Mutations in a minibinder against a Spirochaetales glutaredoxin family protein

The target was a glutaredoxin family protein from a Spirochaetales bacterium.

Target sequence: MSIYEKIPFMQEAGNSTGHEVTVYALSTCGFCKRAIAYLKEKNVAFRYVYVDTLPQDVRQELKTTLRDTFQRSLLYPYLVVDGNQVVTGFVKEKWDELIGITPSGT

Starting binder sequence: SNDIRRLVEEILAEAERDVPDDDEDLATNGVKMVRLEIRLSGGTRGISELHVDLAEVAAAISRRRGYLSLARKIRRLIAMLKAAMNQ

The two are predicted to dock like this:
Amino acid sequence: MSIYEKIPFMQEAGNSTGHEVTVYALSTCGFCKRAIAYLKEKNVAFRYVYVDTLPQDVRQELKTTLRDTFQRSLLYPYLVVDGNQVVTGFVKEKWDELIGITPSGT
Amino acid sequence: SNDIRRLVEEILAEAERDVPDDDEDLATNGVKMVRLEIRLSGGTRGISELHVDLAEVAAAISRRRGYLSLARKIRRLIAMLKAAMNQ
């Protein structure tokens, strides 16, 4: 069983962008809350989890897996698109590009 | 802008020196977000939201012994960001 199958992701309904959108966040992080609110505002279908609420063993396995898979330091919010493209931190323009959000919403 | 960038670098260096490298540390995470925004030339976008997040971080770490210097520098950064917003 992969670590990702152990994660109780919150599923947010919305329009499919044609991409699988996953956000790893901290429950105490305002940047993370703004990023999640942004995706909800744009009506994007996505999933997220607050990493700091996971059981310690699951949390540590997840962090190790993310570091090893993507070869970069963790910085929340941590965006993964289609399981293989990462943006660390809420960089709106990069999130828009990777997720497929258009400025006009058309 | 140079003054804000210099203060951000001071804060990040102090956080790296005095706070363990822990991805869940709110002070370190918050400062890295500010650094990213400044480096990507989006430094004025979201200043008010960034200022609010840093205020929450500064308040949280002010209750921790050993972090008062970092908290004061973060509060100074908040003041500089707020002043830049009034430009």

Every structure and binding outcome described here was predicted by computation, not measured.

1. The first mutant was L36E+D53P. Binder L36 had grazed target L75, T88 and G89, while D53, in helix 3, had rested on target G30 and F31 and formed a salt bridge with R34. Given both mutations, the mutant was expected to fall short of its parent, the starting design, in binding. Neither new residue held a steady contact, and the binder shifted. The lost salt bridge or a proline within a helix could have been responsible, but the mutations were not separated.

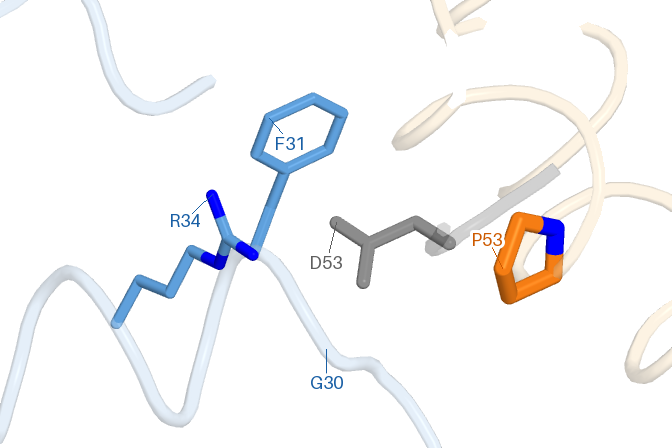
D53P near target G30, F31 and R34, with the old side chain gray, the new one orange and target residues blue. Throughout, dashed lines are the polar contacts of just the one model drawn; the text follows the consensus of the predictions, so the two can differ.

2. E24Y replaced a helix 2 glutamate that had touched target L26 and formed salt bridges with R59 and K63. Carrying E24Y, the binder was predicted to be stronger, and it became the parent. Y24 had no lasting target contact, but the binder repositioned: D23 lost its salt bridges, while D21 paired with target K63 and D22 with target R59. The gain probably came from this rearrangement.

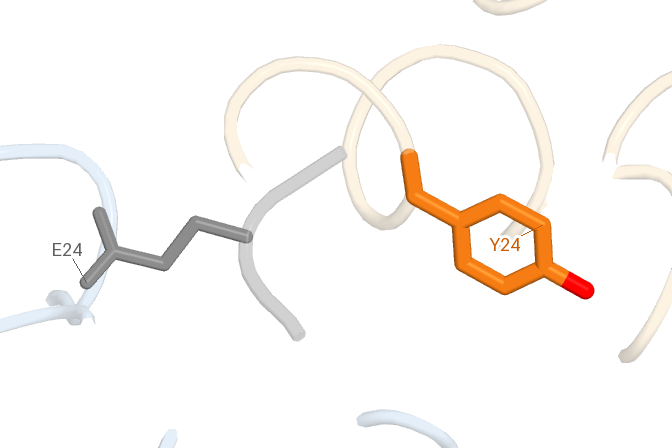
E24Y, with the old binder laid onto the new pose and no target residue near enough to draw.

3. L40I+L50E changed two leucines: L40 had brushed target V91, and L50 had lain against target G30 and F31. The prediction: a better binder, adopted as the parent. I40 settled against target V91, E50 kept contact with F31 and added a salt bridge to R34, and binder D21 gained a hydrogen bond to target Q60. Either the closer hydrophobic fit or the new charge pair may have helped.

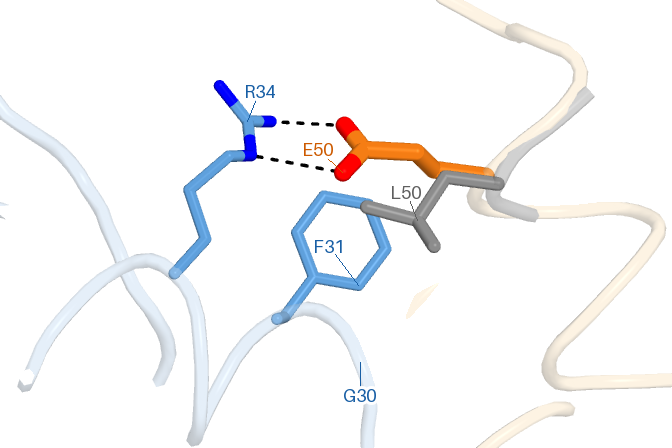
L50E beside target G30, F31 and R34.

4. E50Q neutralized the glutamate that had touched target F31 and paired with R34. With E50Q, the mutant ranked far below the parent in predicted binding. It could not be placed reliably on the target. Glutamine is nearly the same size as glutamate, which suggested that the charge mattered.

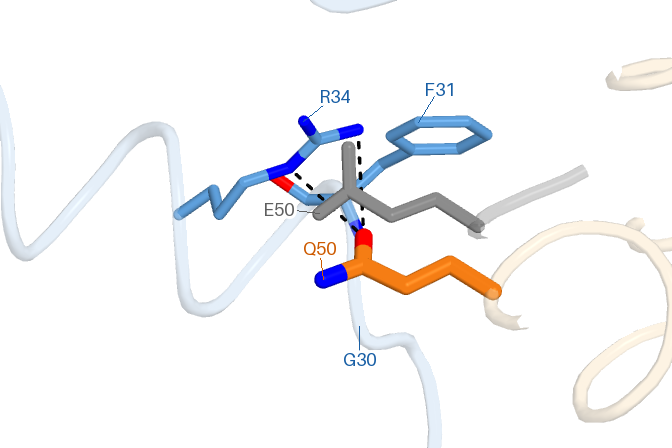
E50Q with target G30, F31 and R34.

5. M33Y put an aromatic ring where methionine had nestled against target F31 and L75. Given M33Y, the mutant was expected to bind far more weakly than the parent. Y33 kept both contacts, reached target P77 and hydrogen bonded to the backbone of Y76 and F90, while nearby contacts were both gained and lost. These changes did not readily explain the drop, though the rigid ring may have fitted less well than flexible methionine.

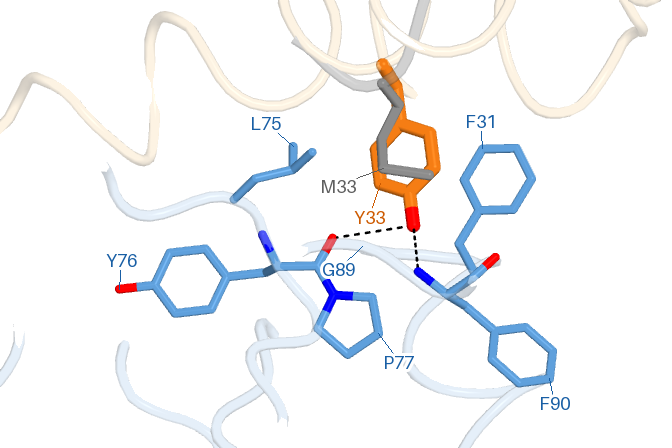
M33Y among target F31, L75, Y76, P77, G89 and F90.

6. D25A trimmed an aspartate that had touched target L26, paired with K63 and hydrogen bonded to Y76. Carrying D25A, the binder was modelled as much weaker than the parent. No dependable bound arrangement emerged, plausibly because alanine could supply neither polar interaction.

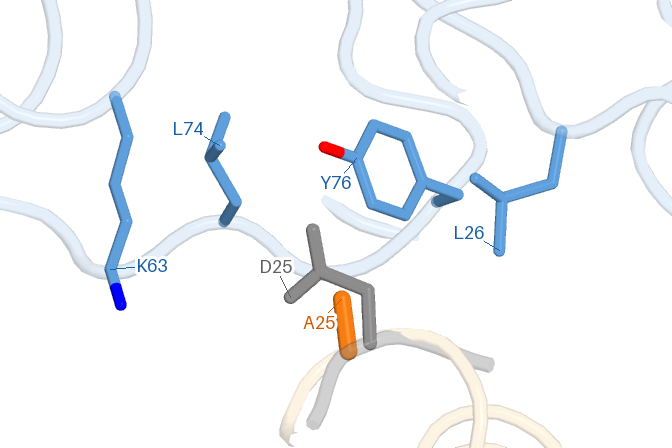
D25A near target L26, K63, L74 and Y76.

7. D21E lengthened an aspartate that had formed salt bridges with target K63 and R67, a hydrogen bond with Q60 and a backbone hydrogen bond with K63. The computed result: a far worse binder than the parent. E21 retained all of these except the bond to Q60, so the contacts gave little account of so large a loss.

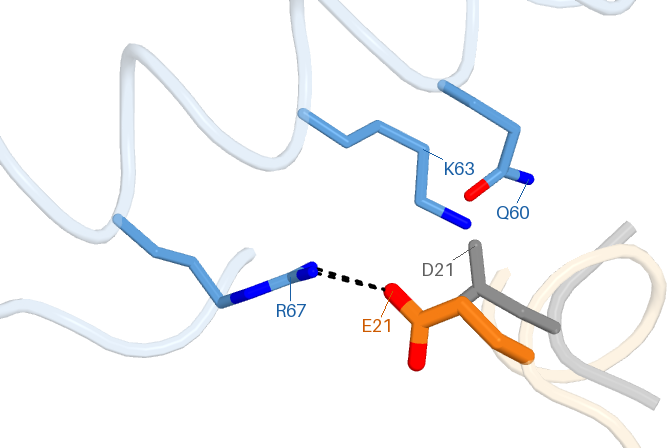
D21E facing target Q60, K63 and R67.

8. L26K+N29H altered neighbouring turns of helix 2. Binder L26 had leaned on target L26 and D52, while binder N29 had touched target L26 and Y76 and hydrogen bonded to the Y76 backbone. With this pair, predicted binding ranked far below the parent's. The mutant's position on the target was uncertain. Disruption of the backbone bond was one possible cause, but neither mutation was tested alone.

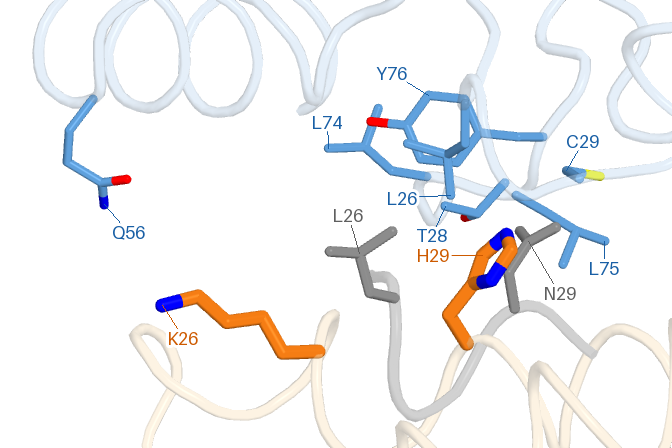
L26K+N29H with target L26, T28, C29, Q56, L74, L75 and Y76.

9. N29D put an acid in place of the amide that had sat against target L26 and bonded to the Y76 backbone. Given N29D, the mutant was expected to fall far short of the parent in binding. No convincing complex was found. Aspartate has asparagine's shape, but its side chain cannot donate a hydrogen bond, and its charge may have been costly to bury here.

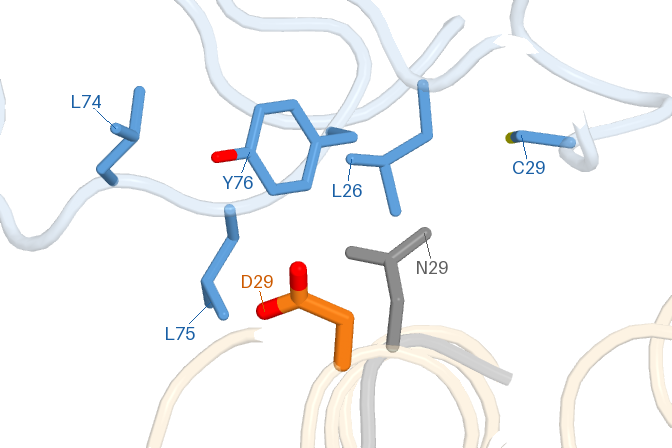
N29D beside target L26, C29, L74, L75 and Y76.

10. M33D replaced the methionine lying against target F31 and L75 with a short acid. Carrying M33D, the binder was predicted to be much weaker than the parent. Its binding mode was unresolved. A carboxylate was presumably a poor partner for those hydrophobic side chains.

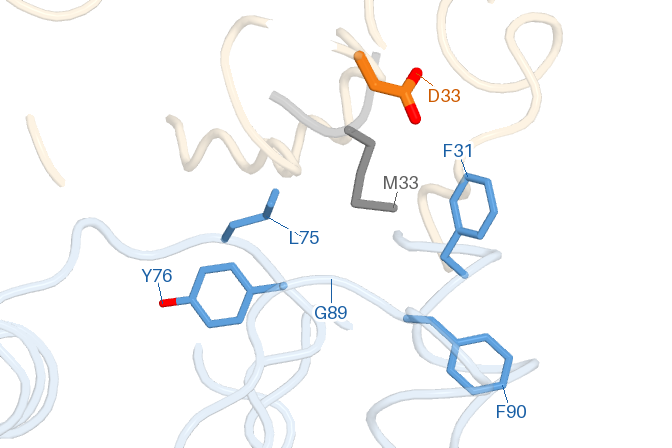
M33D, laid onto the parent's pose, with target F31, L75, Y76, G89 and F90.

11. N29F introduced a large nonpolar ring where asparagine had touched target L26 and bonded to the Y76 backbone. The predicted outcome: a far worse binder than the parent. The mutant had no trustworthy placement. Phenylalanine's side chain could not make that hydrogen bond and may also have been too bulky.

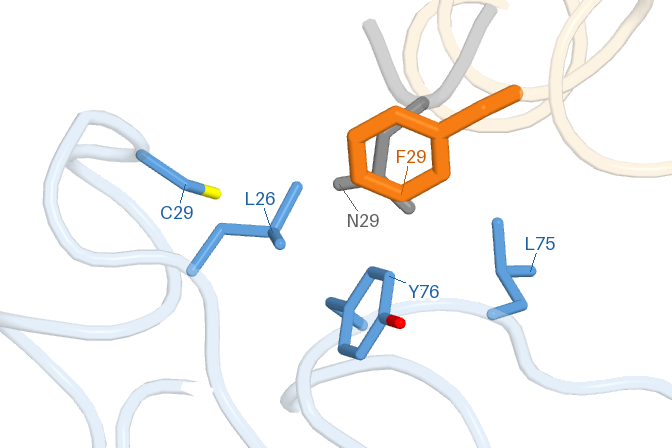
N29F near target L26, C29, L75 and Y76.

12. L54D put an acid in place of a helix 3 leucine that had rested on target C29 and F31. With L54D, the mutant ranked far above the parent in predicted binding and replaced it. D54 still touched target C29 and now hydrogen bonded to the backbone of G30 and F31. Backbone NH groups near the start of a helix often lack partners, so the aspartate probably capped the target helix there.

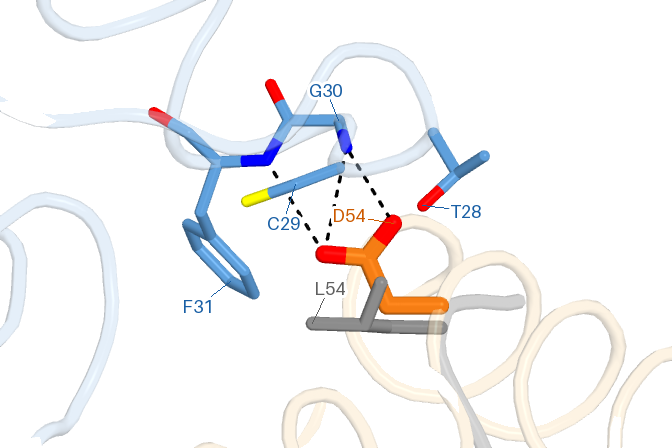
L54D against target T28, C29, G30 and F31.

13. D21Q removed the charge from a residue that, in the new parent, had salt bridges with target K63 and R67 and a backbone hydrogen bond with K63. Given D21Q, the mutant was expected to roughly equal the parent in binding, and it was not kept. Only the backbone bond survived, suggesting that these salt bridges added little in this parent.

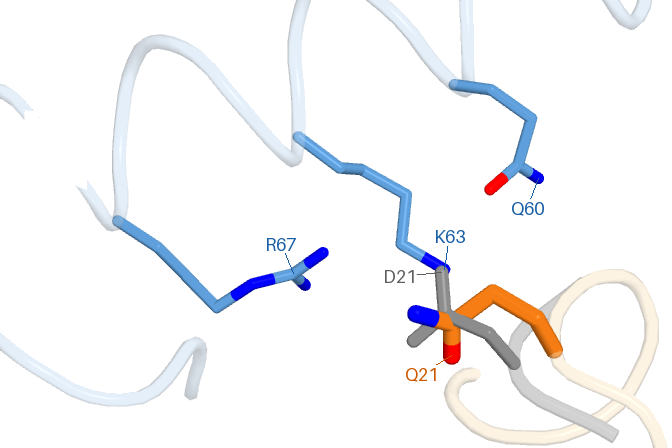
D21Q with target Q60, K63 and R67.

14. D22E extended the aspartate that had paired with target R59. Carrying D22E, the binder was predicted to be about as strong as the parent, which stayed in place. E22 only skimmed target Q56 and R59, so a steady salt bridge there seemed dispensable, at least while the residue remained acidic.

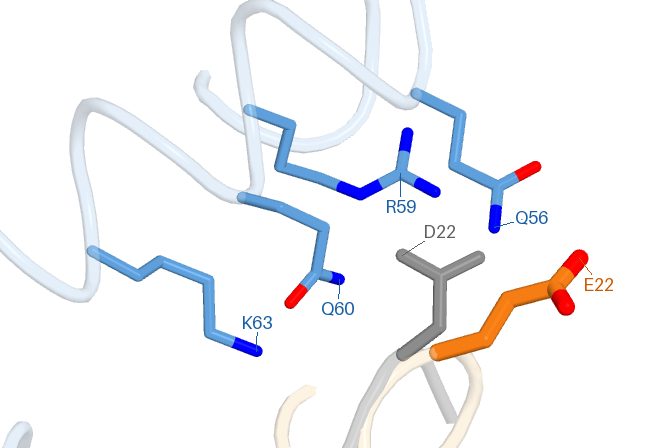
D22E near target Q56, R59, Q60 and K63.

15. D22Y exchanged the same partner of target R59 for a tyrosine. The prediction: a much worse binder than the parent. No well-defined complex was obtained. Since D22E had given up the salt bridge harmlessly, the ring's bulk or the loss of negative charge near basic target residues was the likelier cause.

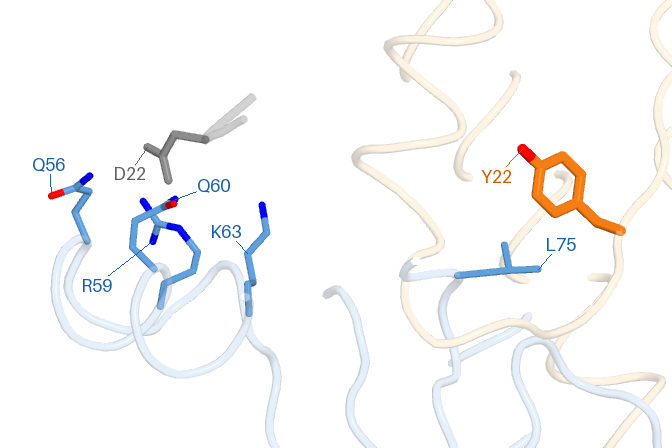
D22Y, laid onto the parent's pose, with target Q56, R59, Q60, K63 and L75.

16. H51Y changed a helix 3 histidine that had lain against target F31. With H51Y, the mutant ranked alongside the parent in modelled binding and was not carried forward. Y51 made the same contact, so either ring apparently served.

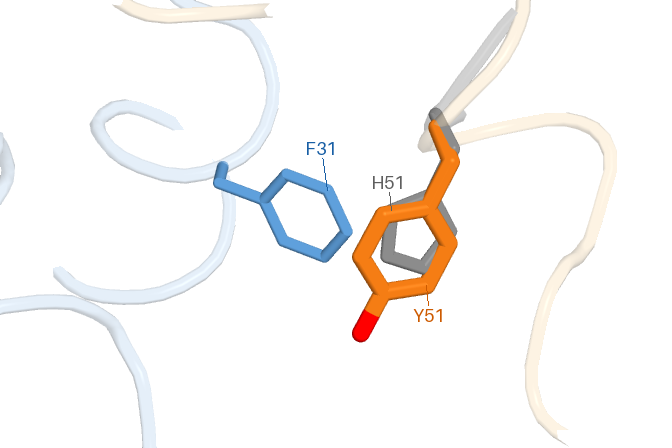
H51Y beside target F31.

17. D21E+E50L changed two acids. Binder D21 had paired with target K63 and R67, while E50 had touched target G30, bonded to the F31 backbone and paired with R34. Given both mutations, the mutant was expected to bind far less well than the parent. It could not be positioned with any certainty. Both may have contributed, since D21E alone had hurt an earlier parent and leucine could not reproduce the polar contacts of E50.

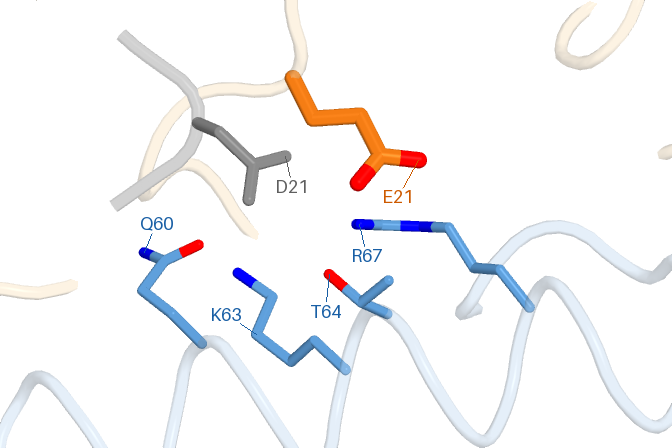
D21E with target Q60, K63, T64 and R67.

18. N29M+I61F replaced the asparagine bonded to the target Y76 backbone and an isoleucine that had touched target T28. Carrying both, the binder was computed to be far weaker than the parent. M29 lay against target L26, L75 and Y76 without the hydrogen bond, F61 made no persistent contact, and binder L26 lost its hold on target L26 and D52. The missing bond fitted the other results at position 29, although I61F may have shared the blame.

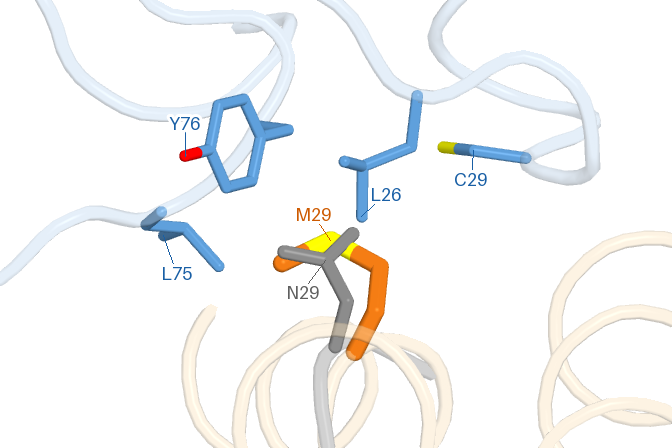
N29M among target L26, C29, L75 and Y76.

The best design was mutant 12, which carried E24Y+L40I+L50E+L54D. It was predicted to bind far better than the starting design, with a confidently modelled interface.

Final binder sequence: SNDIRRLVEEILAEAERDVPDDDYDLATNGVKMVRLEIRISGGTRGISEEHVDDAEVAAAISRRRGYLSLARKIRRLIAMLKAAMNQ

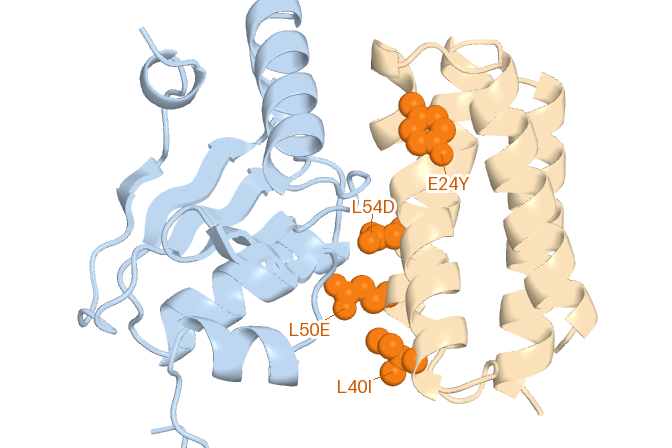
The whole final complex, with the target pale blue, the binder pale orange and side chains that differ from the start as orange spheres.

On binder helix 3, the predictions favored acids facing the target helix that carries G30, F31 and R34. Aspartate at 54, bonded to the target backbone, gave the clearest gain from a single mutation, and glutamate at 50 paired with target R34, where glutamine was a poor substitute. Position 51 accepted histidine or tyrosine.

On binder helix 2, they favored aspartate at 25 for target K63 and Y76, asparagine at 29 for the Y76 backbone, and flexible, nonpolar methionine at 33 against target F31 and L75. Tyrosine was preferred to glutamate at 24, apparently through its effect on the pose, while isoleucine at 40 was never tested alone. Position 21 tolerated aspartate or glutamine, and 22 either acid. The changes to avoid were removing the acid at 25 or 50, replacing N29, placing tyrosine or aspartate at 33, and introducing glutamate at 21 or tyrosine at 22.